The target is a DRBM domain-containing protein from the fungus Candolleomyces, and the sequence used here may represent a single domain of it.

Target sequence: MKFNNAAQRIFGSTARPVVIVQETNDREKRWSAEARVLSQSGDDLVGQGSAAKKQKAKDIAAKAGIEWLRSQYPLVNLSGV

The site spans a helical stretch from Glu67 to Gln72, the loop that follows it through Asn77, a strand from Asp43 to Gln48, and a patch around Ile10 and Phe11. The binder is an antibody Fv.

Starting design: VH: QVQLVQSGAEVKKPGSSVKVSCKASGGTSIVSYTSWVRQAPGQGLEWMGWIIDRNGTTNYAQKFQGRVIITADESSNTAYMELNSLKSEDTAVYYCAKTYVYLQRGSSLSTAKIEEIWGQGTMVTVSS VL: DIVLTQTPLSLPVSLGDQASISCRSSQSLLTSFGVNNLHWYLQKPGQSPKLLIYKASNRASGVPDRFSGSGSGTDFTLKISRVEAEDLGVYFCSQWAYYPTITFGAGTKLELK

Predicted starting complex, target first:
């Protein structure tokens, strides 16, 4: 949810945020998630996360994505996301 | 390629206002900002403010707060800077600059690429 | 209030010399992801400024590889390995690390001896 809001403030309708998750063979990191931004030119990885629980992996990836976007777009106000 | 074309030189009297336009010759779907920067004769660069082109959010340097108004018209791909209550010290070349920030494709995180294009400058002379 | 201090203010060179220009920031420009939001511009005589280096060390499109940027945090350097006539002009550093403001250094004039 917060990742989608951050991406909306930066990209508006020119790109779409998604969090993709895949199961792995590693019991301790059963779930691997990627936060991505999809645009006409393709997709871009902005955050990653792994965890034993699916939702935790997604949350880690989304939080990392927000923080990375904040570092790359310092002129966009992302406070309150 | 994208070019920025600014409105022509102006001669103004003290106390009047000037409005400079900055039109981009092409469009893009990437995030862009328009900054206004001035340079008095023989001096360095002085940032005045910026606008996020798509949503109109503005920020002004404290020195110009209350005298400068920056606007953008996304449909015409044109930004404007209006400076009010002109003084002789406002004699300068006024530049617009459009900054594009976009992510790079890849399987690992990488820094966003910055591309930036400047207009040709608009000389504003304030004299009696 | 971020202050960028450039040294030297004037740098006389001969063509073919190596040149080095310093920019010091009153506060760190480094983010938690290792990004330095410090940029370098060249303004040739009679021209608009042009972006040379973004985020301390990345050359902008079309910038020759004789230009390199380095440094982190508060201390940054622009180097030109072999000065050519087209490199003459005024170099500015600029910071975008502290929303919402942009700051420029006072400039360094690269000129012939």
């Amino acid at each position: 949810m917060k990742f989608n809001n951050a991406a909306q403030r930066i990209f508006g309708s020119t790109a779409r945020p998604v969090v993709i998750v895949q199961e792995t063979n590693d019991r301790e990191k059963r779930w691997s998630a990627e936060a991505r931004v999809l645009s006409q030119s393709g997709d871009d990885l902005v955050g990653q996360g792994s965890a034993a629980k699916k939702q935790k992996a997604k949350d880690i990836a989304a939080k990392a994505g927000i923080e990375w976007l904040r570092s790359q777009y310092p002129l966009v106000n992302l406070s309150g996301v | 390629q994208v070019q920025l074309v600014q409105s022509g030189a102006e001669v103004k009297k003290p106390g009047s206002s000037v409005k400079v336009s900055c039109k981009a010759s092409g469009g893009t779907s990437i995030v862009s900002y328009t900054s206004w920067v001035r340079q008095a004769p023989g001096q360095g660069l002085e940032w005045m403010g910026w606008i996020i082109d798509r949503n109109g959010t503005t920020n002004y340097a404290q020195k110009f707060q209350g005298r400068v108004i920056i606007t953008a018209d996304e449909s015409s791909n044109t930004a404007y800077m209006e400076l009010n209550s002109l003084k002789s010290e406002d004699t300068a070349v006024y530049y617009c600059a459009k900054t594009y920030v976009y992510l790079q494709r890849g399987s690992s995180l990488s820094t966003a690429k910055i591309e930036e294009i400047w207009g040709q400058g608009t000389m504003v002379t304030v004299s009696s | 209030d971020i202050v960028l201090t450039q040294t030297p203010l004037s740098l006389p060179v001969s063509l073919g010399d190596q040149a080095s220009i310093s920019c010091r920031s009153s506060q760190s420009l480094l983010t938690s992801f290792g990004v330095n939001n410090l940029h370098w511009y060249l303004q040739k005589p009679g021209q608009s400024p042009k972006l040379l280096i973004y985020k301390a060390s990345n050359r902008a499109s079309g910038v020759p590889d004789r230009f390199s940027g380095s440094g982190s945090g508060t201390d940054f350097t622009l180097k030109i390995s072999r000065v050519e006539a087209e490199d003459l002009g005024v170099y500015f550093c600029s910071q975008w690390a502290y929303y919402p403001t942009i700051t420029f250094g006072a400039g360094t004039k690269l000129e012939l001896k």

Numbering runs sequentially along each chain rather than following an antibody scheme. Binder residues are labelled VH or VL, and all others belong to the target. All structures and effects on binding described here are computational predictions, not laboratory measurements. Each mutant is made from, and compared with, the best design so far, called the working design.

## Mutant 1: VH I52A and R54K

VH I52A with VH R54K ranks worse than the starting design. These CDR-H2 mutations shorten a hydrophobic side chain and exchange a guanidinium group for an amine. Neither design is placed on the target with confidence, so contacts cannot explain the difference.

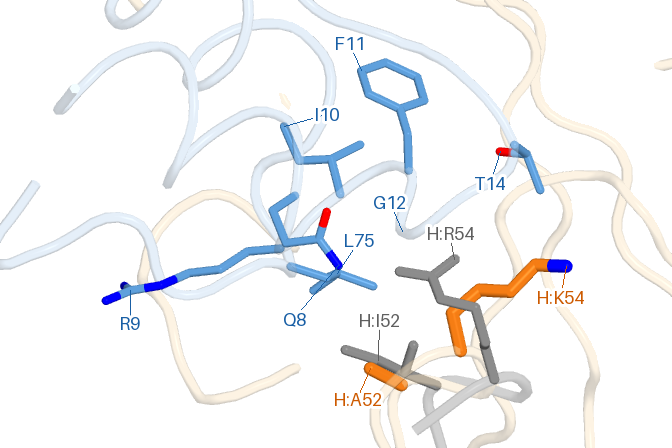
VH I52A and R54K near target Arg9, Ile10, Phe11 and Leu75, with old side chains in gray, new ones in orange and target residues in blue. Dashes in these pictures mark polar contacts in a single prediction; the description keeps to bonds found in a majority of the models.

## Mutant 2: VH L103Y and VL F33R

Combining VH L103Y in CDR-H3 with VL F33R in CDR-L1 is predicted to be deleterious. Both make a hydrophobic position more polar, but the binding mode remains too uncertain to interpret. The starting design is kept.

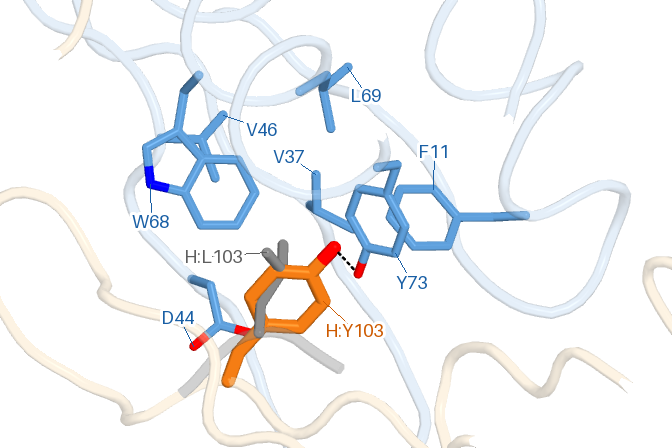
VH L103Y near target Phe11, Asp44 and Trp68.

## Mutant 3: VH S108G

VH S108G is predicted to boost binding greatly and becomes the working design. The complex now has a well-defined pose, although VH Gly108 itself only grazes target Leu45. Glycine permits backbone conformations that are costly for other residues, and it may let CDR-H3 lay VH Leu109 and Ser110 along the target strand.

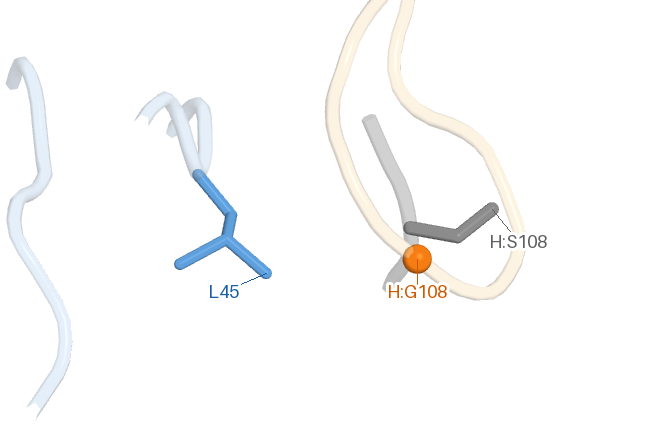
VH S108G beside target Leu45.

## Mutant 4: VH G108S and VL F33S

The calculation strongly disfavors VH G108S together with VL F33S, and both are discarded. VL Phe33 lies against target Ala64, Glu67 and Trp68; serine keeps only the packing on Trp68, while hydrogen bonding to the Glu67 backbone. VH Ser108 grazes Leu45 as glycine does, but its neighbors shift: VH Leu109 leaves Gly47, and VH Ser110 loses its hydrogen bond to Asp44. Both a disturbed loop and reduced hydrophobic cover on the helix could contribute.

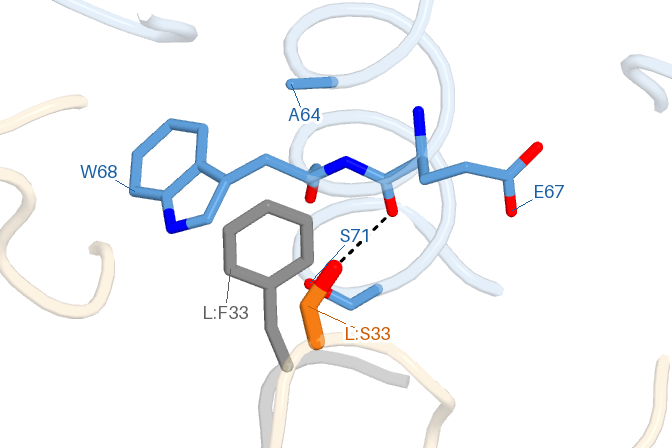
VL F33S near target Ala64, Glu67 and Trp68.

## Mutant 5: VH R54N and S110L

VH R54N plus VH S110L ranks far worse. In the working design, VH Arg54 hydrogen bonds to the backbone of target Arg9 and rests on Phe11 and Gly12, while VH Ser110 hydrogen bonds to Asp44, Leu45 and Trp68. Asparagine has less reach than arginine, and leucine lacks a hydroxyl. The mutant has no reliable pose, and the loss cannot be assigned to either change.

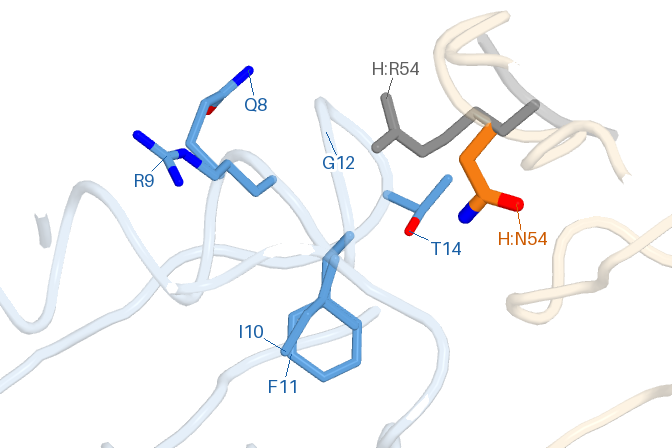
VH R54N near target Arg9, Phe11 and Gly12.

## Mutant 6: VL F33I and Y98Q

VL F33I with VL Y98Q is predicted to strengthen binding, and both are carried forward. VL Ile33 retains target Glu67 and Trp68 and exchanges Ala64 for Ser71. Beside it, VL Thr31 and Ser32 gain hydrogen bonds to Ser71 and Glu67, respectively, suggesting that a more compact hydrophobe seats CDR-L1 better on the helix. VH Ile52 also reaches Val76. VL position 98, in CDR-L3, makes no lasting contact with either side chain, though an indirect contribution is possible.

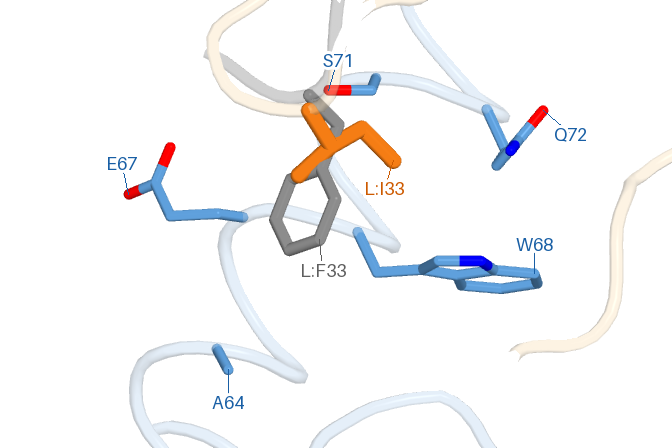
VL F33I beside target Glu67, Trp68 and Ser71.

## Mutant 7: VL I33F and Y99L

The pairing of VL I33F and VL Y99L is predicted to diminish binding and is not kept. The restored phenylalanine misses target Ser71, and VL Ser32 loses its hydrogen bond to Glu67, consistent with isoleucine fitting the helix better. However, VL Leu99 also gives up the tyrosine's packing on Leu75, Val76 and Asn77, merely brushing the last, so the cause may be shared.

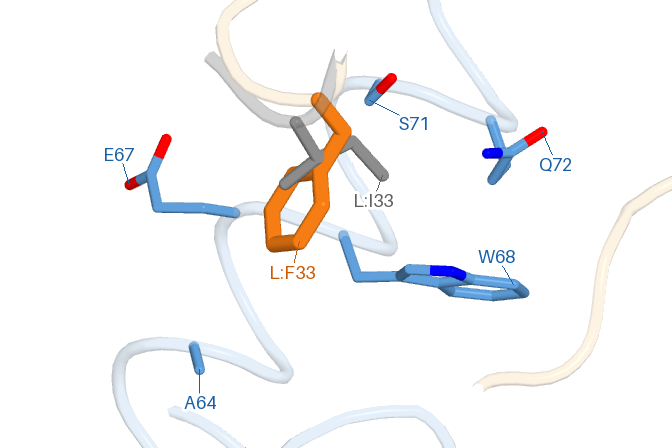
VL I33F beside target Glu67, Trp68 and Ser71.

## Mutant 8: VH R54K and A112L

VH R54K and VH A112L together are predicted to be highly deleterious. VH Lys54 loses the arginine's hydrogen bond to the target Arg9 backbone and makes only glancing contact with Thr14, so positive charge alone seems a poor substitute. In CDR-H3, VH Leu112 adds Tyr73 to the alanine's contact with Gln72, while VH Leu103 loses Tyr73. The larger residue may crowd the loop, but its effect is not isolated.

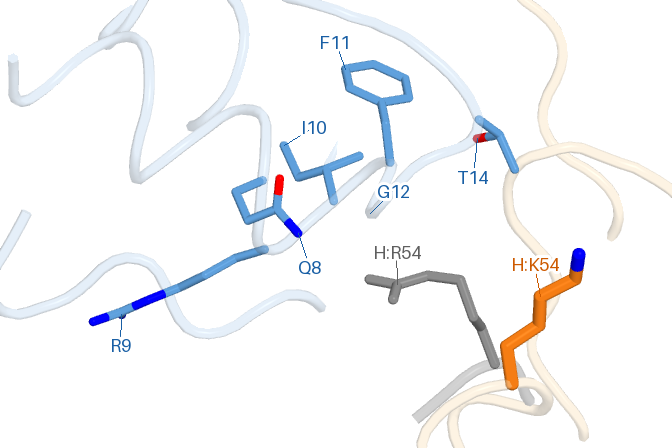
VH R54K near target Arg9, Phe11 and Thr14.

## Mutant 9: VH G108V and S110K

A large drop in predicted binding follows VH G108V with VH S110K. VH Lys110 only skims target Trp68, abandoning the serine's hydrogen bonds, including the backbone pairing with Leu45. It forms no salt bridge with Asp44 in return. VH Val108 still grazes Leu45, but its β-branching may restrict the loop, and VH Leu109 again leaves Gly47. The working design stands.

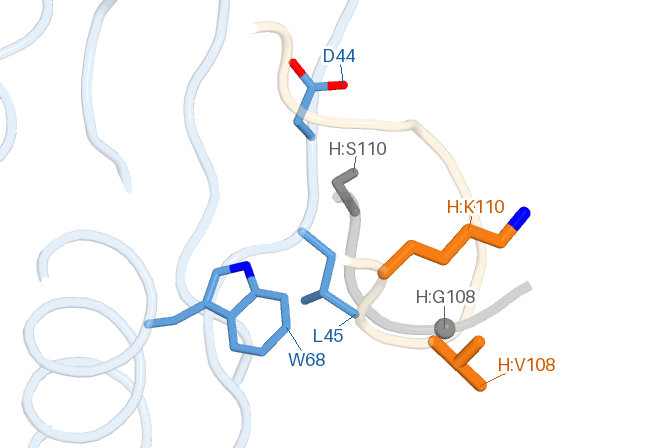
VH G108V and S110K near target Asp44, Leu45 and Trp68.

## Mutant 10: VH Y33I and V101I

VH Y33I combined with VH V101I ranks worse. In CDR-H1, VH Tyr33 spans target Leu75 and Val76, whereas isoleucine reaches only Leu75; VH Ile52 loses Val76 as well. In CDR-H3, VH Ile101 meets Tyr73 just as valine does. Uncovering hydrophobic Val76 is the more evident explanation, although the two mutations are not separated.

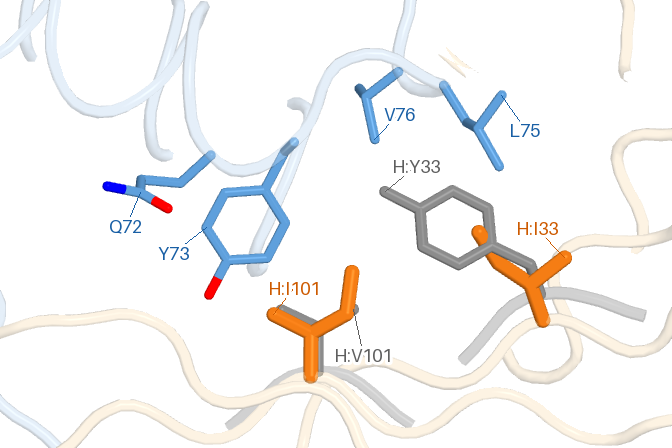
VH Y33I and V101I near target Tyr73, Leu75 and Val76.

## Mutant 11: VH G108S and VL A97S

VH G108S with VL A97S is predicted to weaken binding sharply. The contacts change little: VH Ser108 still grazes target Leu45, VH Arg105 loses Asp44, and VL Ser97 in CDR-L3 lightly meets Pro74 and Leu75, where alanine has no stable contact. Since serine versus glycine alone makes a large difference in mutant 3, the reversion is the likelier cause.

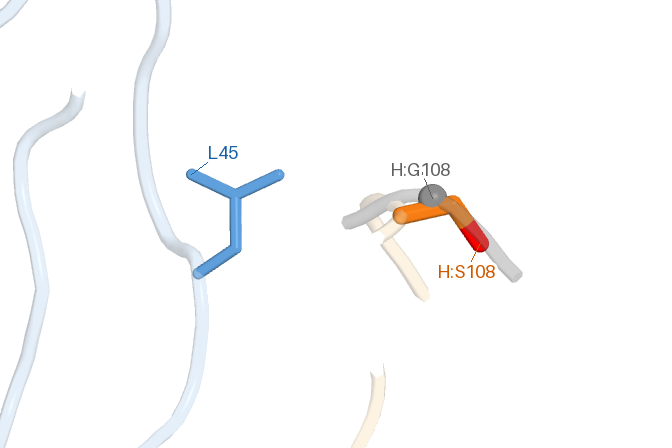
VH G108S beside target Leu45.

## Mutant 12: VL Q98I

VL Q98I is predicted to be neutral, and glutamine is retained. Neither side chain engages the target consistently, which probably explains why polar and hydrophobic residues serve equally well.

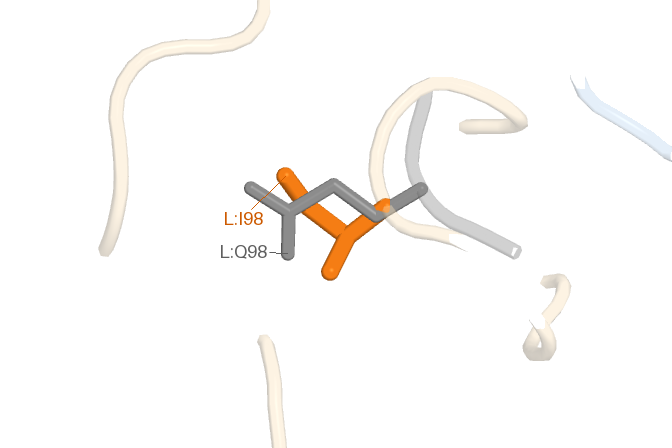
VL Q98I, with no target residue close enough to be drawn.

## Mutant 13: VH A112V and VL A97S

The calculation favors VH A112V with VL A97S, and this mutant becomes the working design. VH Val112 extends the alanine's contact with target Gln72 to Trp68 and Tyr73, while VL Ser97 just brushes Pro74. The hydrogen bond from VL Lys55 moves to the Gln72 backbone. Valine plausibly fills space beside the two aromatic rings, though the serine may share the credit. VH Leu103 loses Tyr73 here too, so that loss alone is unlikely to explain mutant 8.

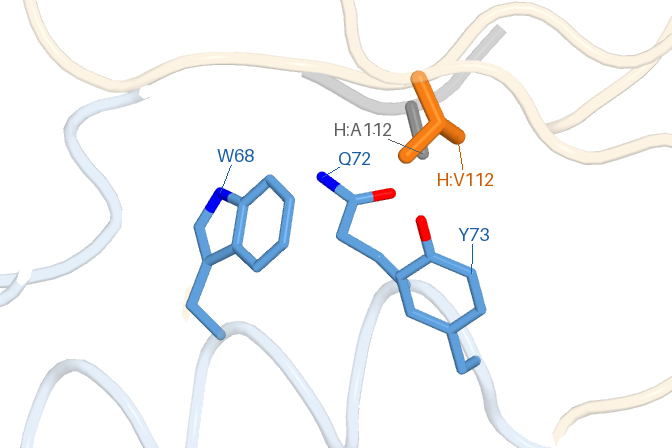
VH A112V beside target Trp68, Gln72 and Tyr73.

## Mutant 14: VH Y33K and R54S

VH Y33K plus VH R54S ranks far below the working design. VH Lys33 keeps target Leu75 but loses Val76 and brings a charge to a hydrophobic patch. VH Arg54, which now hydrogen bonds to the Ile10 backbone and lies on Phe11, gives way to a serine that hardly reaches Ile10. VL Ile33 also loses Glu67, hinting at a wider shift in the interface.

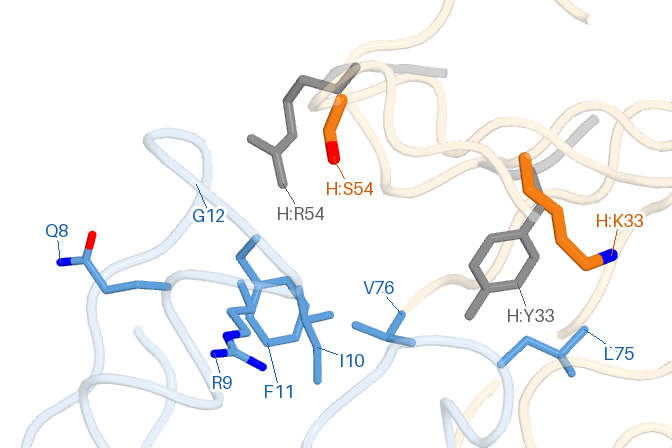
VH Y33K and R54S near target Ile10, Phe11, Leu75 and Val76.

## Mutant 15: VH L109I

VH L109I leaves predicted binding essentially unchanged and is not adopted. Both isomers lie along target Leu45, Val46 and Gly47, suggesting that this strand accepts either aliphatic shape. VH Arg105 loses Asp43 without evident cost.

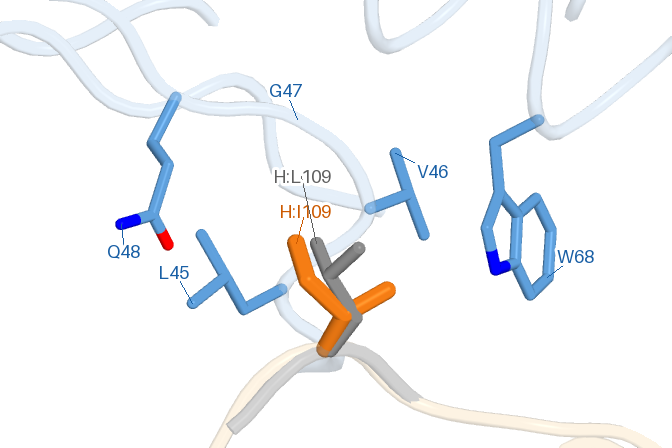
VH L109I along target Leu45, Val46 and Gly47.

## Mutant 16: VH Y100F and L109I

VH Y100F with VH L109I ranks level with the working design, which is kept. Neither aromatic residue at VH position 100 holds a contact with the target, and the hydroxyl appears dispensable. VH Ile109 additionally reaches Gln48 and VL Gln98 hydrogen bonds to the Val76 backbone, but these extra contacts bring no net predicted benefit.

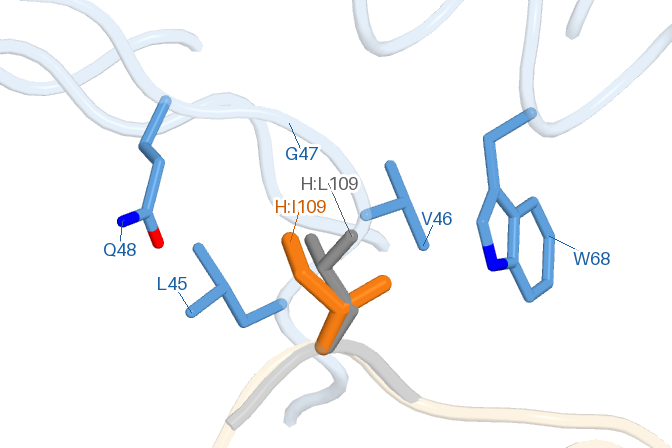
VH L109I along target Leu45 to Gln48.

## Mutant 17: VH L109I and VL Y99D

VH L109I with VL Y99D is predicted to be neutral and is not carried forward. VH Ile109 again covers target Leu45 to Gln48. VL Asp99 gives up the tyrosine's contact with Asn77, which therefore seems peripheral. VH Arg54 also loses Ile10 and Phe11 with no net penalty, so those contacts alone may not explain why mutants replacing it fare poorly.

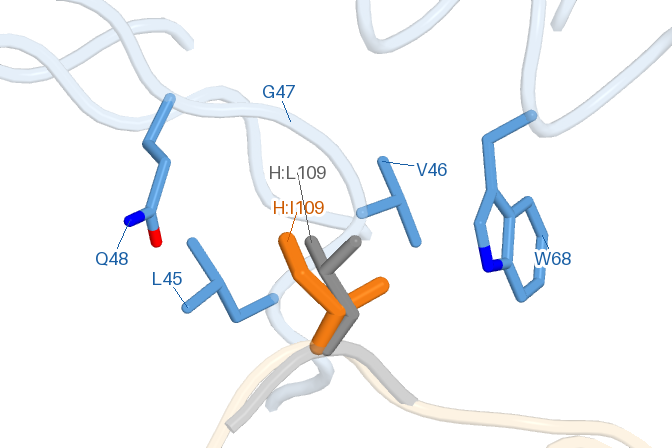
VH L109I near target Leu45, Val46, Gly47 and Gln48.

## The resulting interface

The best design overall is mutant 13, which carries VH S108G and A112V and VL F33I, A97S and Y98Q. It ranks far better than the start, and its interface is predicted with confidence.

Final design: VH: QVQLVQSGAEVKKPGSSVKVSCKASGGTSIVSYTSWVRQAPGQGLEWMGWIIDRNGTTNYAQKFQGRVIITADESSNTAYMELNSLKSEDTAVYYCAKTYVYLQRGSGLSTVKIEEIWGQGTMVTVSS VL: DIVLTQTPLSLPVSLGDQASISCRSSQSLLTSIGVNNLHWYLQKPGQSPKLLIYKASNRASGVPDRFSGSGSGTDFTLKISRVEAEDLGVYFCSQWSQYPTITFGAGTKLELK

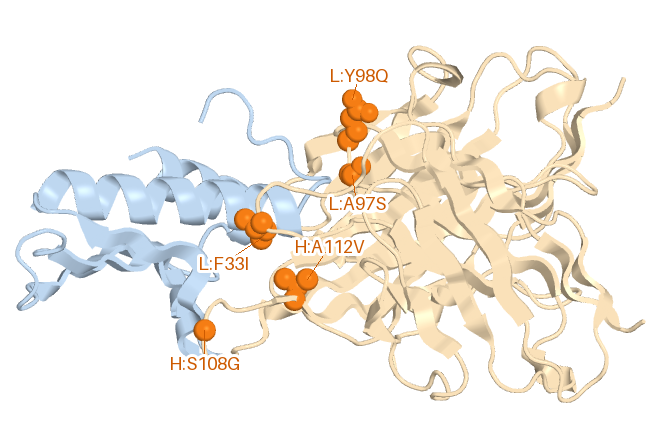
The whole final complex, with the target in pale blue, the binder in pale orange and side chains that differ from the start as orange spheres.

The predictions favor a CDR-H3 that follows the target strand. Glycine at VH 108 is the only benefit traced to a single mutation. It is followed by leucine or isoleucine at VH 109, over Leu45 to Gly47, and serine at VH 110, hydrogen bonding to Asp44 and Leu45.

On the helix, the calculations prefer compact hydrophobes: valine at VH 112 against Trp68, Gln72 and Tyr73, and isoleucine at VL 33, with VL Thr31 and Ser32 supplying hydrogen bonds to Ser71 and Glu67. Target Leu75 and Val76 appear to suit broad hydrophobic cover, provided by VH Tyr33, Trp50 and Ile52. Near Ile10 and Phe11, arginine remains the preferred residue at VH 54, although its role is less certain. VL 98 and 99 and VH 100 show some tolerance of substitution.

The changes to avoid, judged mostly from paired mutations, are adding a side chain at VH 108, enlarging VH Ser110, replacing VH Arg54 or Tyr33, and possibly going beyond valine in size at VH 112.